# Nanobody mutations against an Actinomycetes antibiotic biosynthesis monooxygenase

Target monooxygenase: MHDGSVAIIITQRLNGHDLTGYERMNRRMVELVERQPGYLGRTSGVRADGSELVVIYFADEESLLAWKNLPEHLVAQRLGQERWYAEYEVRIAHVARSYAFTSPDGERSSRKEGSHG

Starting nanobody, numbered sequentially: QVQLVESGGGVVQPGRSLRLSCAASGSTSSIFDMGWYRQAPGKQRELVASIAIRTGRTNYADSVKGRFTISRDNSKNTMYLQMNSLKPEDTAVYYCYALAYDRYGGSGPIITVYWGQGTQVTVSS

Backbone model:
Amino acid sequence: MHDGSVAIIITQRLNGHDLTGYERMNRRMVELVERQPGYLGRTSGVRADGSELVVIYFADEESLLAWKNLPEHLVAQRLGQERWYAEYEVRIAHVARSYAFTSPDGERSSRKEGSHG
Amino acid sequence: QVQLVESGGGVVQPGRSLRLSCAASGSTSSIFDMGWYRQAPGKQRELVASIAIRTGRTNYADSVKGRFTISRDNSKNTMYLQMNSLKPEDTAVYYCYALAYDRYGGSGPIITVYWGQGTQVTVSS
Repeated sequence: MHDGSVAIIITQRLNGHDLTGYERMNRRMVELVERQPGYLGRTSGVRADGSELVVIYFADEESLLAWKNLPEHLVAQRLGQERWYAEYEVRIAHVARSYAFTSPDGERSSRKEGSHG
Repeated sequence: QVQLVESGGGVVQPGRSLRLSCAASGSTSSIFDMGWYRQAPGKQRELVASIAIRTGRTNYADSVKGRFTISRDNSKNTMYLQMNSLKPEDTAVYYCYALAYDRYGGSGPIITVYWGQGTQVTVSS
């Protein structure tokens, strides 16, 4: 998809405390990241053990660092460690190559393409 | 959308038992965790117990460990909290919650929290 892009790969598990605060802050962070310069997309899922896997793509390391150091995001990271996460792991990866396959879909030629990063 | 309805609250003497139920309805296939919070007068809501839907893994607050047991009936989308050896300190409104993985904004799904209306538990001599 984007050779040379950078991915933040996060595995995280909530500890179950202050879920209302978590939900509010998490929604805010999703809104903020979508507006960051260099943001290319986000994908996520919940694994069988209840932990969340999140991948966020940025155009380059400079864009990723700007997001990581955004004051409001720094507050969210600190609150996560103090209040919400039982554990998490972060990996930073460079996308060396990407390719995609979409099966033939002649019935939906009017399909909207807003979800590709 | 997920709707949660609690039942089973009441007034009991110390040392007695109560069993709370939480029935989930609506778009329940996205729920991956359920549990109970409680809120005593003048205090913040606090986690009491939780259960992971796929694995059955449970978690308990230290104050209730050994006295309360959370369980789930997968066939009925119903979660239970068996509360034994109740103490005056357990007096609170008990809220069922569910964590679901729902769409939010353009980025795809995120964790959403659904709450029940609450059921009062009063433990008094």

All structures and binding changes were computationally predicted, not measured in the laboratory.

## Trial 1: Y104F+G105P

In the binder's CDR3, Tyr104 packed against target Arg27 and hydrogen-bonded to Glu31 on the same helix, while Gly105 grazed target Glu34. According to the model, the mutations sharply decreased binding. No reliable complex emerged. Phenylalanine lacks the bonding hydroxyl and proline restricts the backbone, so either could have been responsible.

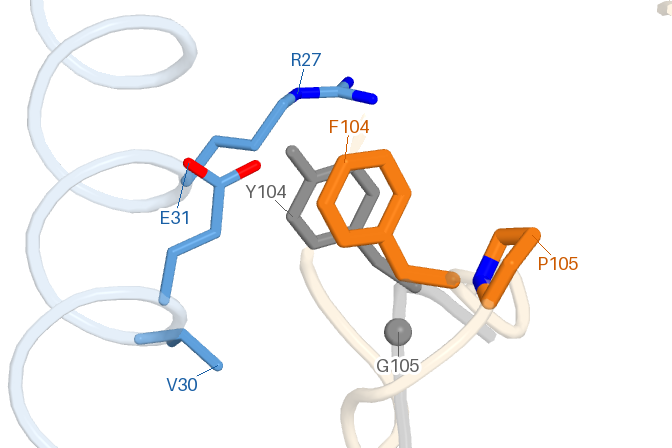
Y104F+G105P near target Arg27, Val30 and Glu31, with old side chains gray, new ones orange and target residues blue. Only one of the repeated predictions is pictured each time, with dashes for its possible hydrogen bonds; the description keeps to bonds found in a majority of the models.

## Trial 2: S107G+T112G

Binder Ser107 (CDR3) hydrogen-bonded to target Glu34 and Tyr39 and lay against Arg42; binder Thr112 brushed target Glu23 and Arg27. The predicted outcome was a steep decline in binding. The binder's placement became uncertain, perhaps because the serine hydroxyl was lost or the glycines loosened the loop.

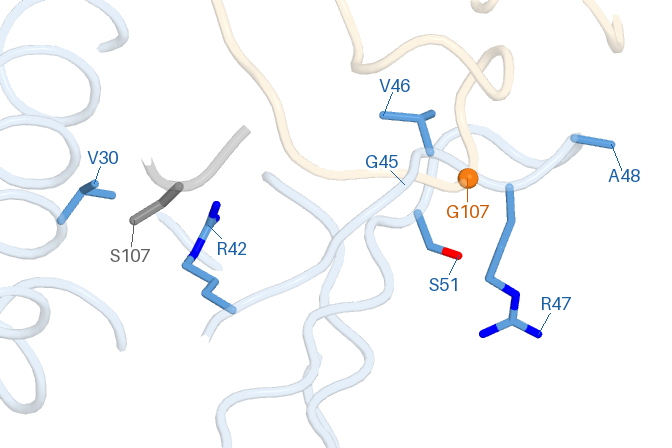
S107G overlaid on the earlier pose, near target Val30 and Arg42.

## Trial 3: Y104H+S107A

The binder's Tyr104 and Ser107 donated or accepted hydrogen bonds at target Glu31 and Glu34, respectively. The computed effect on binding was strongly unfavorable. No dependable pose was found. Histidine has a shorter reach than tyrosine and alanine has no hydroxyl, so both links may have weakened.

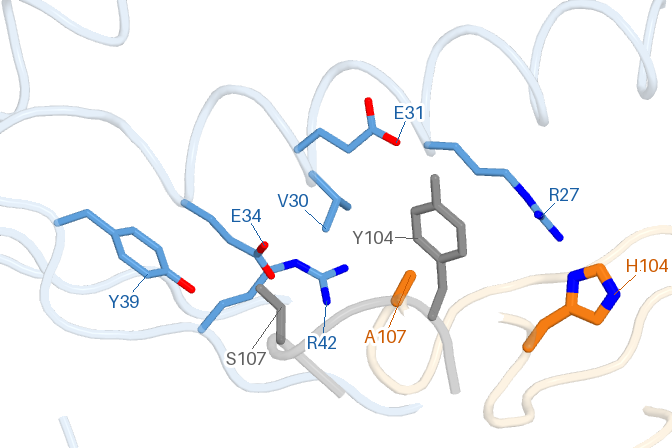
Y104H+S107A overlaid on the earlier pose, near target Arg27, Glu31 and Glu34.

## Trial 4: Y101F+I111L

Binder Tyr101 (CDR3) lay along the target's Ser44–Val46 strand, hydrogen-bonding to Ser44, Glu52 and the Gly45 backbone. Binder Ile111 also touched target Glu52. The model indicated much weaker binding, without a well-defined complex. Losing the tyrosine hydroxyl was a plausible cause, although leucine's different branching may have contributed.

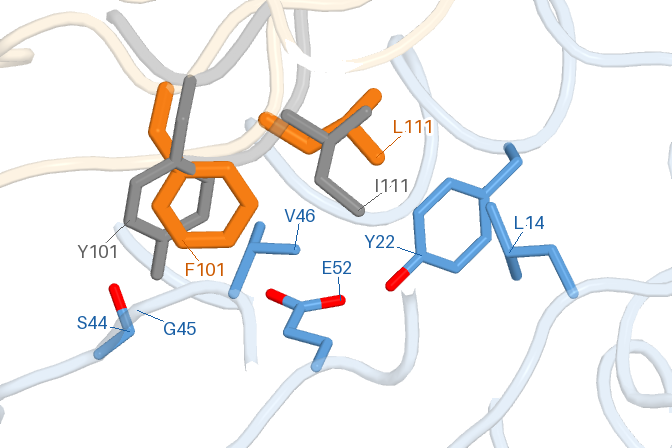
Y101F+I111L near target Ser44, Gly45, Val46 and Glu52.

## Trial 5: Y97K+S107Y

Binder Tyr97, at the base of CDR3, rested on target Leu19, and binder Ser107 bonded to target Glu34 and Tyr39. The result was a large drop in predicted binding. The pose was unresolved. Lysine may have suited the hydrophobic leucine poorly, or tyrosine may have crowded the serine's site.

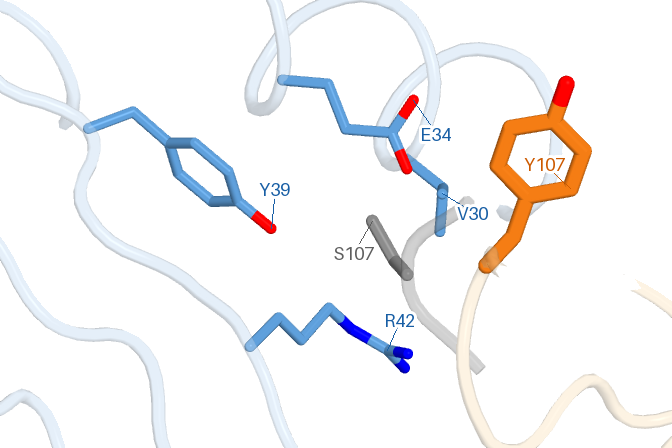
S107Y overlaid on the earlier pose, near target Glu34, Tyr39 and Arg42.

## Trial 6: A52T+G106N

Binder Ala52 (CDR2) had no consistent target contact, and binder Gly106 (CDR3) only skimmed target Glu34. The prediction for binding was favorable, and the variant became the current lead. Thr52 reached target loop residue Asp49, while Asn106 remained peripheral. The added packing may have helped, but neither mutation was tested alone.

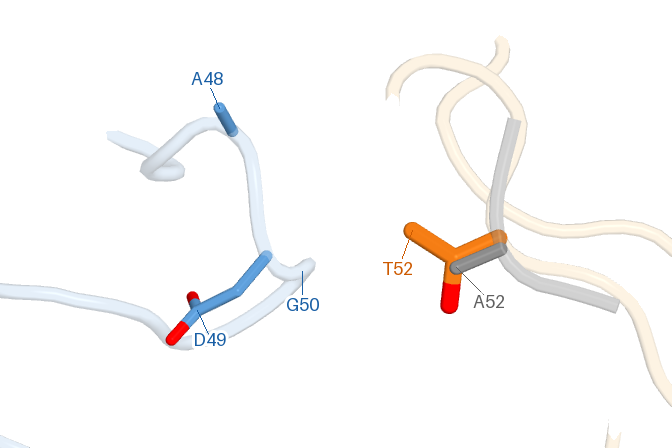
A52T near target Ala48, Asp49 and Gly50.

## Trial 7: Y101D+Y104H

The binder's Tyr101 engaged the target strand and Glu52, and its Tyr104 engaged target Arg27 and Glu31. According to the model, binding fell sharply. No credible complex formed. Aspartate removed an aromatic ring and could have been repelled by target Glu52, while histidine again shortened position 104.

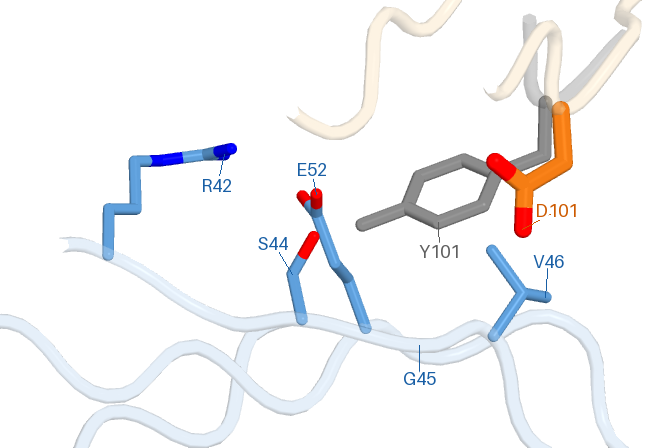
Y101D overlaid on the earlier pose, near target Ser44, Val46 and Glu52.

## Trial 8: R54G+P109R

Binder Arg54 (CDR2) leaned on target Ala48, and the backbone of binder Pro109 (CDR3) hydrogen-bonded to target Arg42 and Ser44. Predicted binding improved, making this variant the current lead. Gly54 retained only a glancing contact, and Arg109 kept the backbone bonds, which do not require a particular side chain. The contacts did not explain the gain.

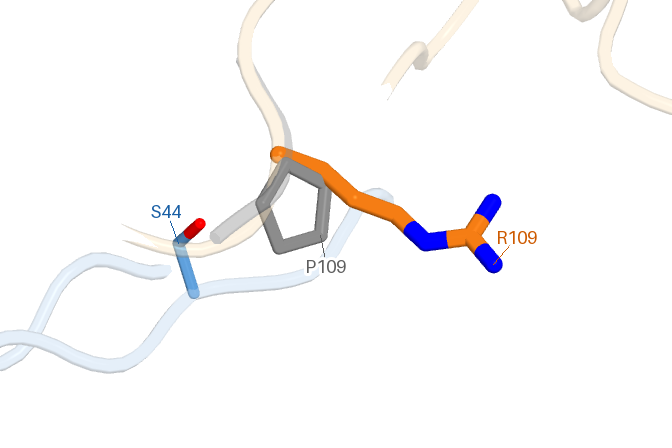
P109R beside target Ser44.

## Trial 9: Y101R+V113Y

Binder Tyr101 covered the target strand. Binder Val113 (CDR3) sat against target Leu19 and Glu23, bonding to the latter through its backbone. The computed verdict on binding was strongly unfavorable, with no trustworthy pose. Flexible arginine may not have reproduced the ring's fit, and tyrosine may have been too bulky for the valine's site.

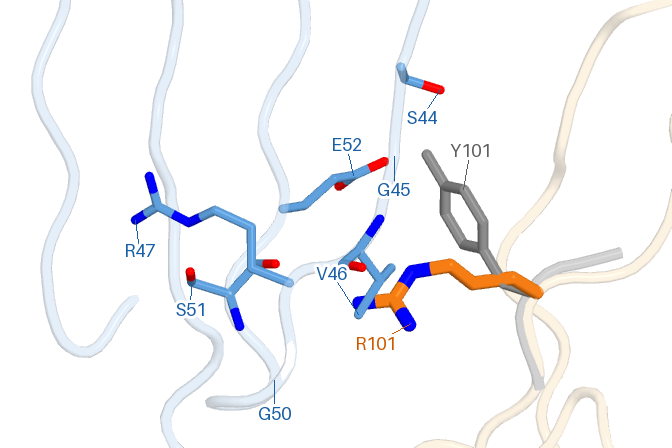
Y101R overlaid on the earlier pose, near target Ser44, Val46 and Glu52.

## Trial 10: D33T+D102E

Neither Asp33 (CDR1) nor Asp102 (CDR3) of the binder touched the target consistently. In the model, the mutations increased binding, and both were carried into the current lead. The new residues also lacked persistent contacts, so any benefit was presumably indirect, perhaps through loop shape or the removal of a negative charge.

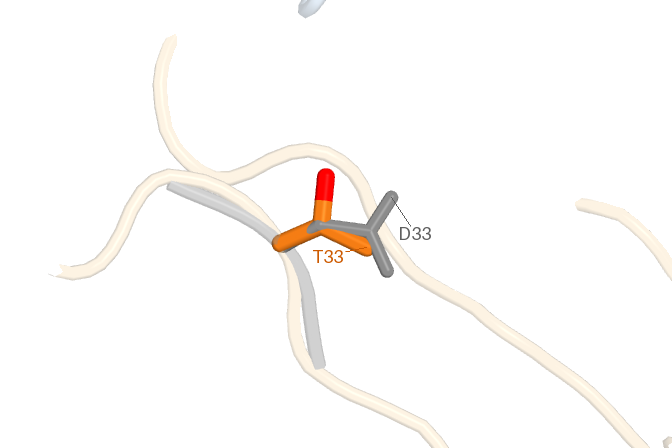
D33T, with no target residue close enough to be drawn.

## Trial 11: L99Y+N106D

Binder Leu99 (CDR3) packed against target Leu19, and binder Asn106 lay at the edge of target Glu34. Predicted binding declined steeply. Tyr99 additionally reached target Leu14, and Asp106 gained a backbone bond to Glu34 but brought like charges together. Binder framework residue Tyr37 lost its bonds to the backbone of target Asp18 and Leu19, and binder Leu47 left target Gly16. Repulsion or displacement by the larger ring may have outweighed the new contacts.

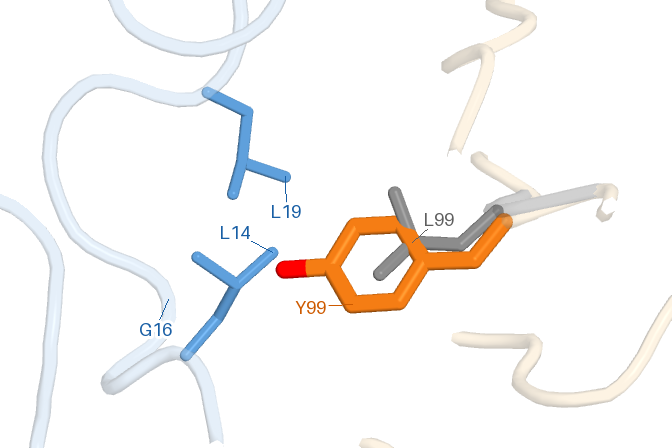
L99Y near target Leu14, Gly16 and Leu19.

## Trial 12: F32L+G108I

Binder Phe32 (CDR1) spanned target Val46 and Gly50, whereas binder Gly108 (CDR3) had no regular partner. The modelled effect on binding was unfavorable. Leu32 reached only Val46, and Ile108 met target Val30. Binder Tyr101 traded its bond to target Glu52 for one to the Ser44 backbone, and binder Ser107 lost a bond to target Glu34. Reduced coverage or a shifted CDR3 could account for the decline.

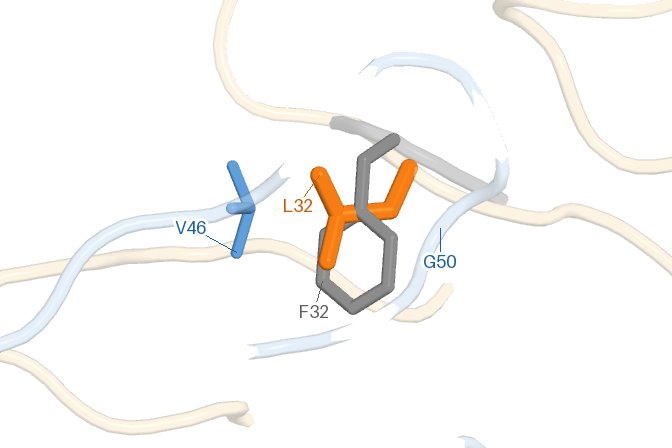
F32L near target Val46 and Gly50.

## Trial 13: R57K+Y104V

Binder Arg57 (CDR2) sat near the like-charged target Arg13, while binder Tyr104 contacted target Arg27 and Glu31. According to the model, binding decreased. Lys57 avoided the charge pairing, but Val104 touched only Arg27, and binder Tyr101 again lost its bond to target Glu52. The missing hydrogen bonds probably outweighed any electrostatic relief.

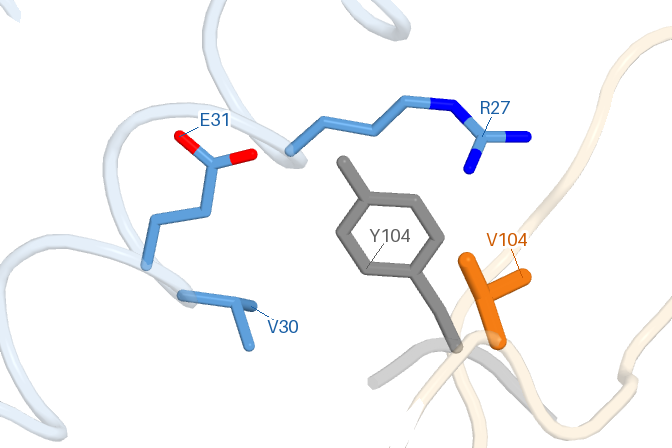
Y104V near target Arg27, Val30 and Glu31.

## Trial 14: R109V+T112Q

Binder Arg109 made backbone bonds to target Arg42 and Ser44, and binder Thr112 lightly touched target Glu23 and Arg27. The outcome was a decline in predicted binding. Val109 kept those bonds and packed against Ser44, while Gln112 hydrogen-bonded to both Glu23 and Arg27. These added contacts left the decline unexplained.

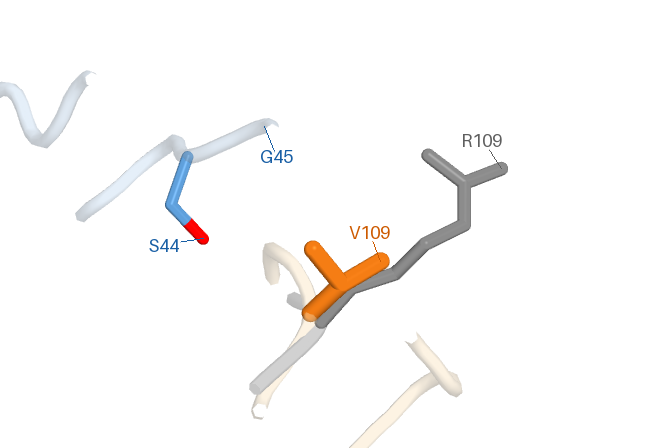
R109V near target Ser44 and Gly45.

## Trial 15: G54H+V113S

Binder Gly54 grazed target Ala48, and binder Val113 nestled against target Leu19 and Glu23. The computed effect on binding was strongly unfavorable. His54 remained marginal. Ser113 added a hydrogen bond to Glu23 but gave up the valine's packing, and the binder's Tyr37 and Leu47 lost the same contacts as in trial 11. A small polar residue may have left the Leu19 patch poorly supported.

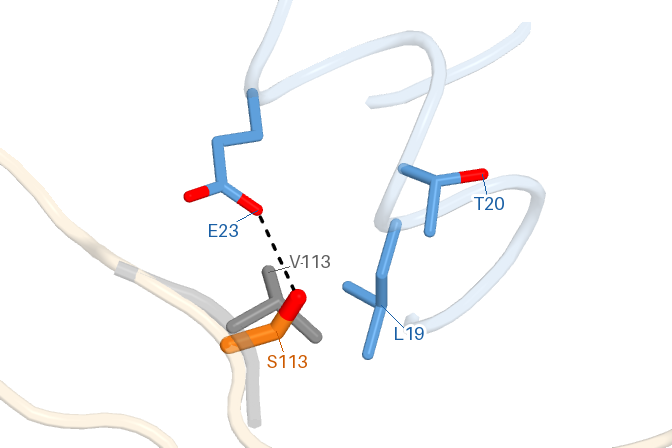
V113S near target Leu19, Thr20 and Glu23.

## Trial 16: G54K+Y104L

Binder Gly54 had little contact with target Ala48, while binder Tyr104 bridged target Arg27 and Glu31. The model indicated weaker binding. Lys54 and its neighbor Thr55 packed against Ala48, but Leu104 kept only Arg27. Losing Glu31 was a likely cost, although restoring a long, basic side chain at position 54 may also have mattered.

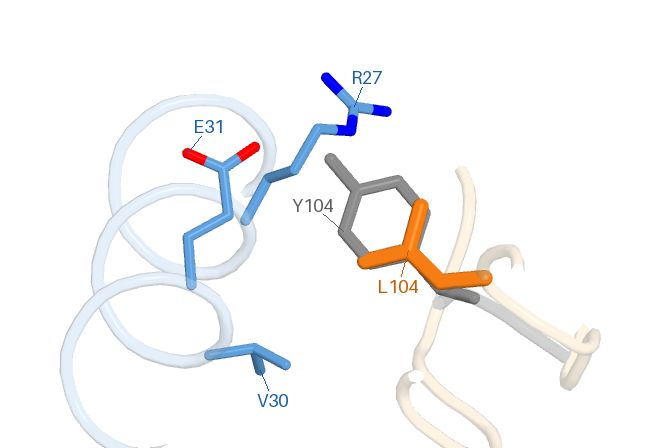
Y104L near target Arg27, Val30 and Glu31.

## Final design

The best design came from trial 10 and combined D33T+A52T+R54G+D102E+G106N+P109R. Its interface was modelled with confidence, and its predicted binding far exceeded that of the starting nanobody.

Final sequence: QVQLVESGGGVVQPGRSLRLSCAASGSTSSIFTMGWYRQAPGKQRELVASITIGTGRTNYADSVKGRFTISRDNSKNTMYLQMNSLKPEDTAVYYCYALAYERYGNSGRIITVYWGQGTQVTVSS

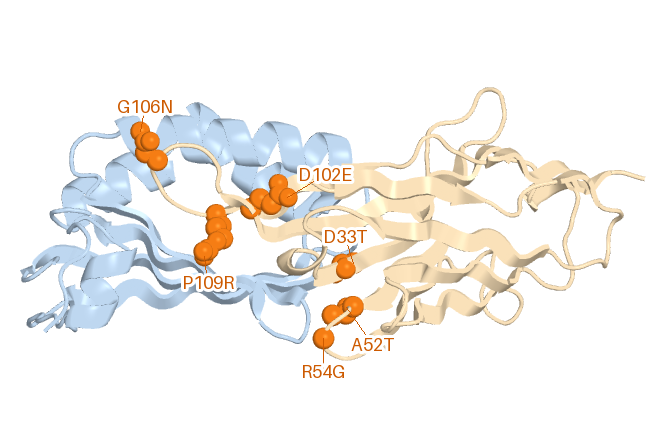
The final complex, with the target pale blue, the binder pale orange and side chains differing from the start as orange spheres.

## What the predictions favor

The predictions favored hydroxyl-bearing side chains at the main CDR3 contacts: Tyr101 against the target's Ser44–Val46 strand and Glu52, Tyr104 against target Arg27 and Glu31, and the small Ser107 at target Glu34. Every variant replacing one of these fared worse, although mutations were always paired and individual contributions remained inferred.

Target Leu19 was best served by hydrophobic packing from binder Tyr37, Tyr97, Leu99 and Val113, with Tyr37 also bonding to the target backbone at Gly16, Asp18 and Leu19. The favored design kept aromatic Phe32 over target Val46 and Gly50, threonines 52 and 55 at target Asp49, and the backbone of position 109 against target Arg42 and Ser44.

Predicted gains came from altering peripheral side chains while preserving this core. The results argued against placing acidic residues beside target Glu34 or Glu52, changing the size or polarity of the residues around target Leu19, and assuming that extra contacts alone would improve a design.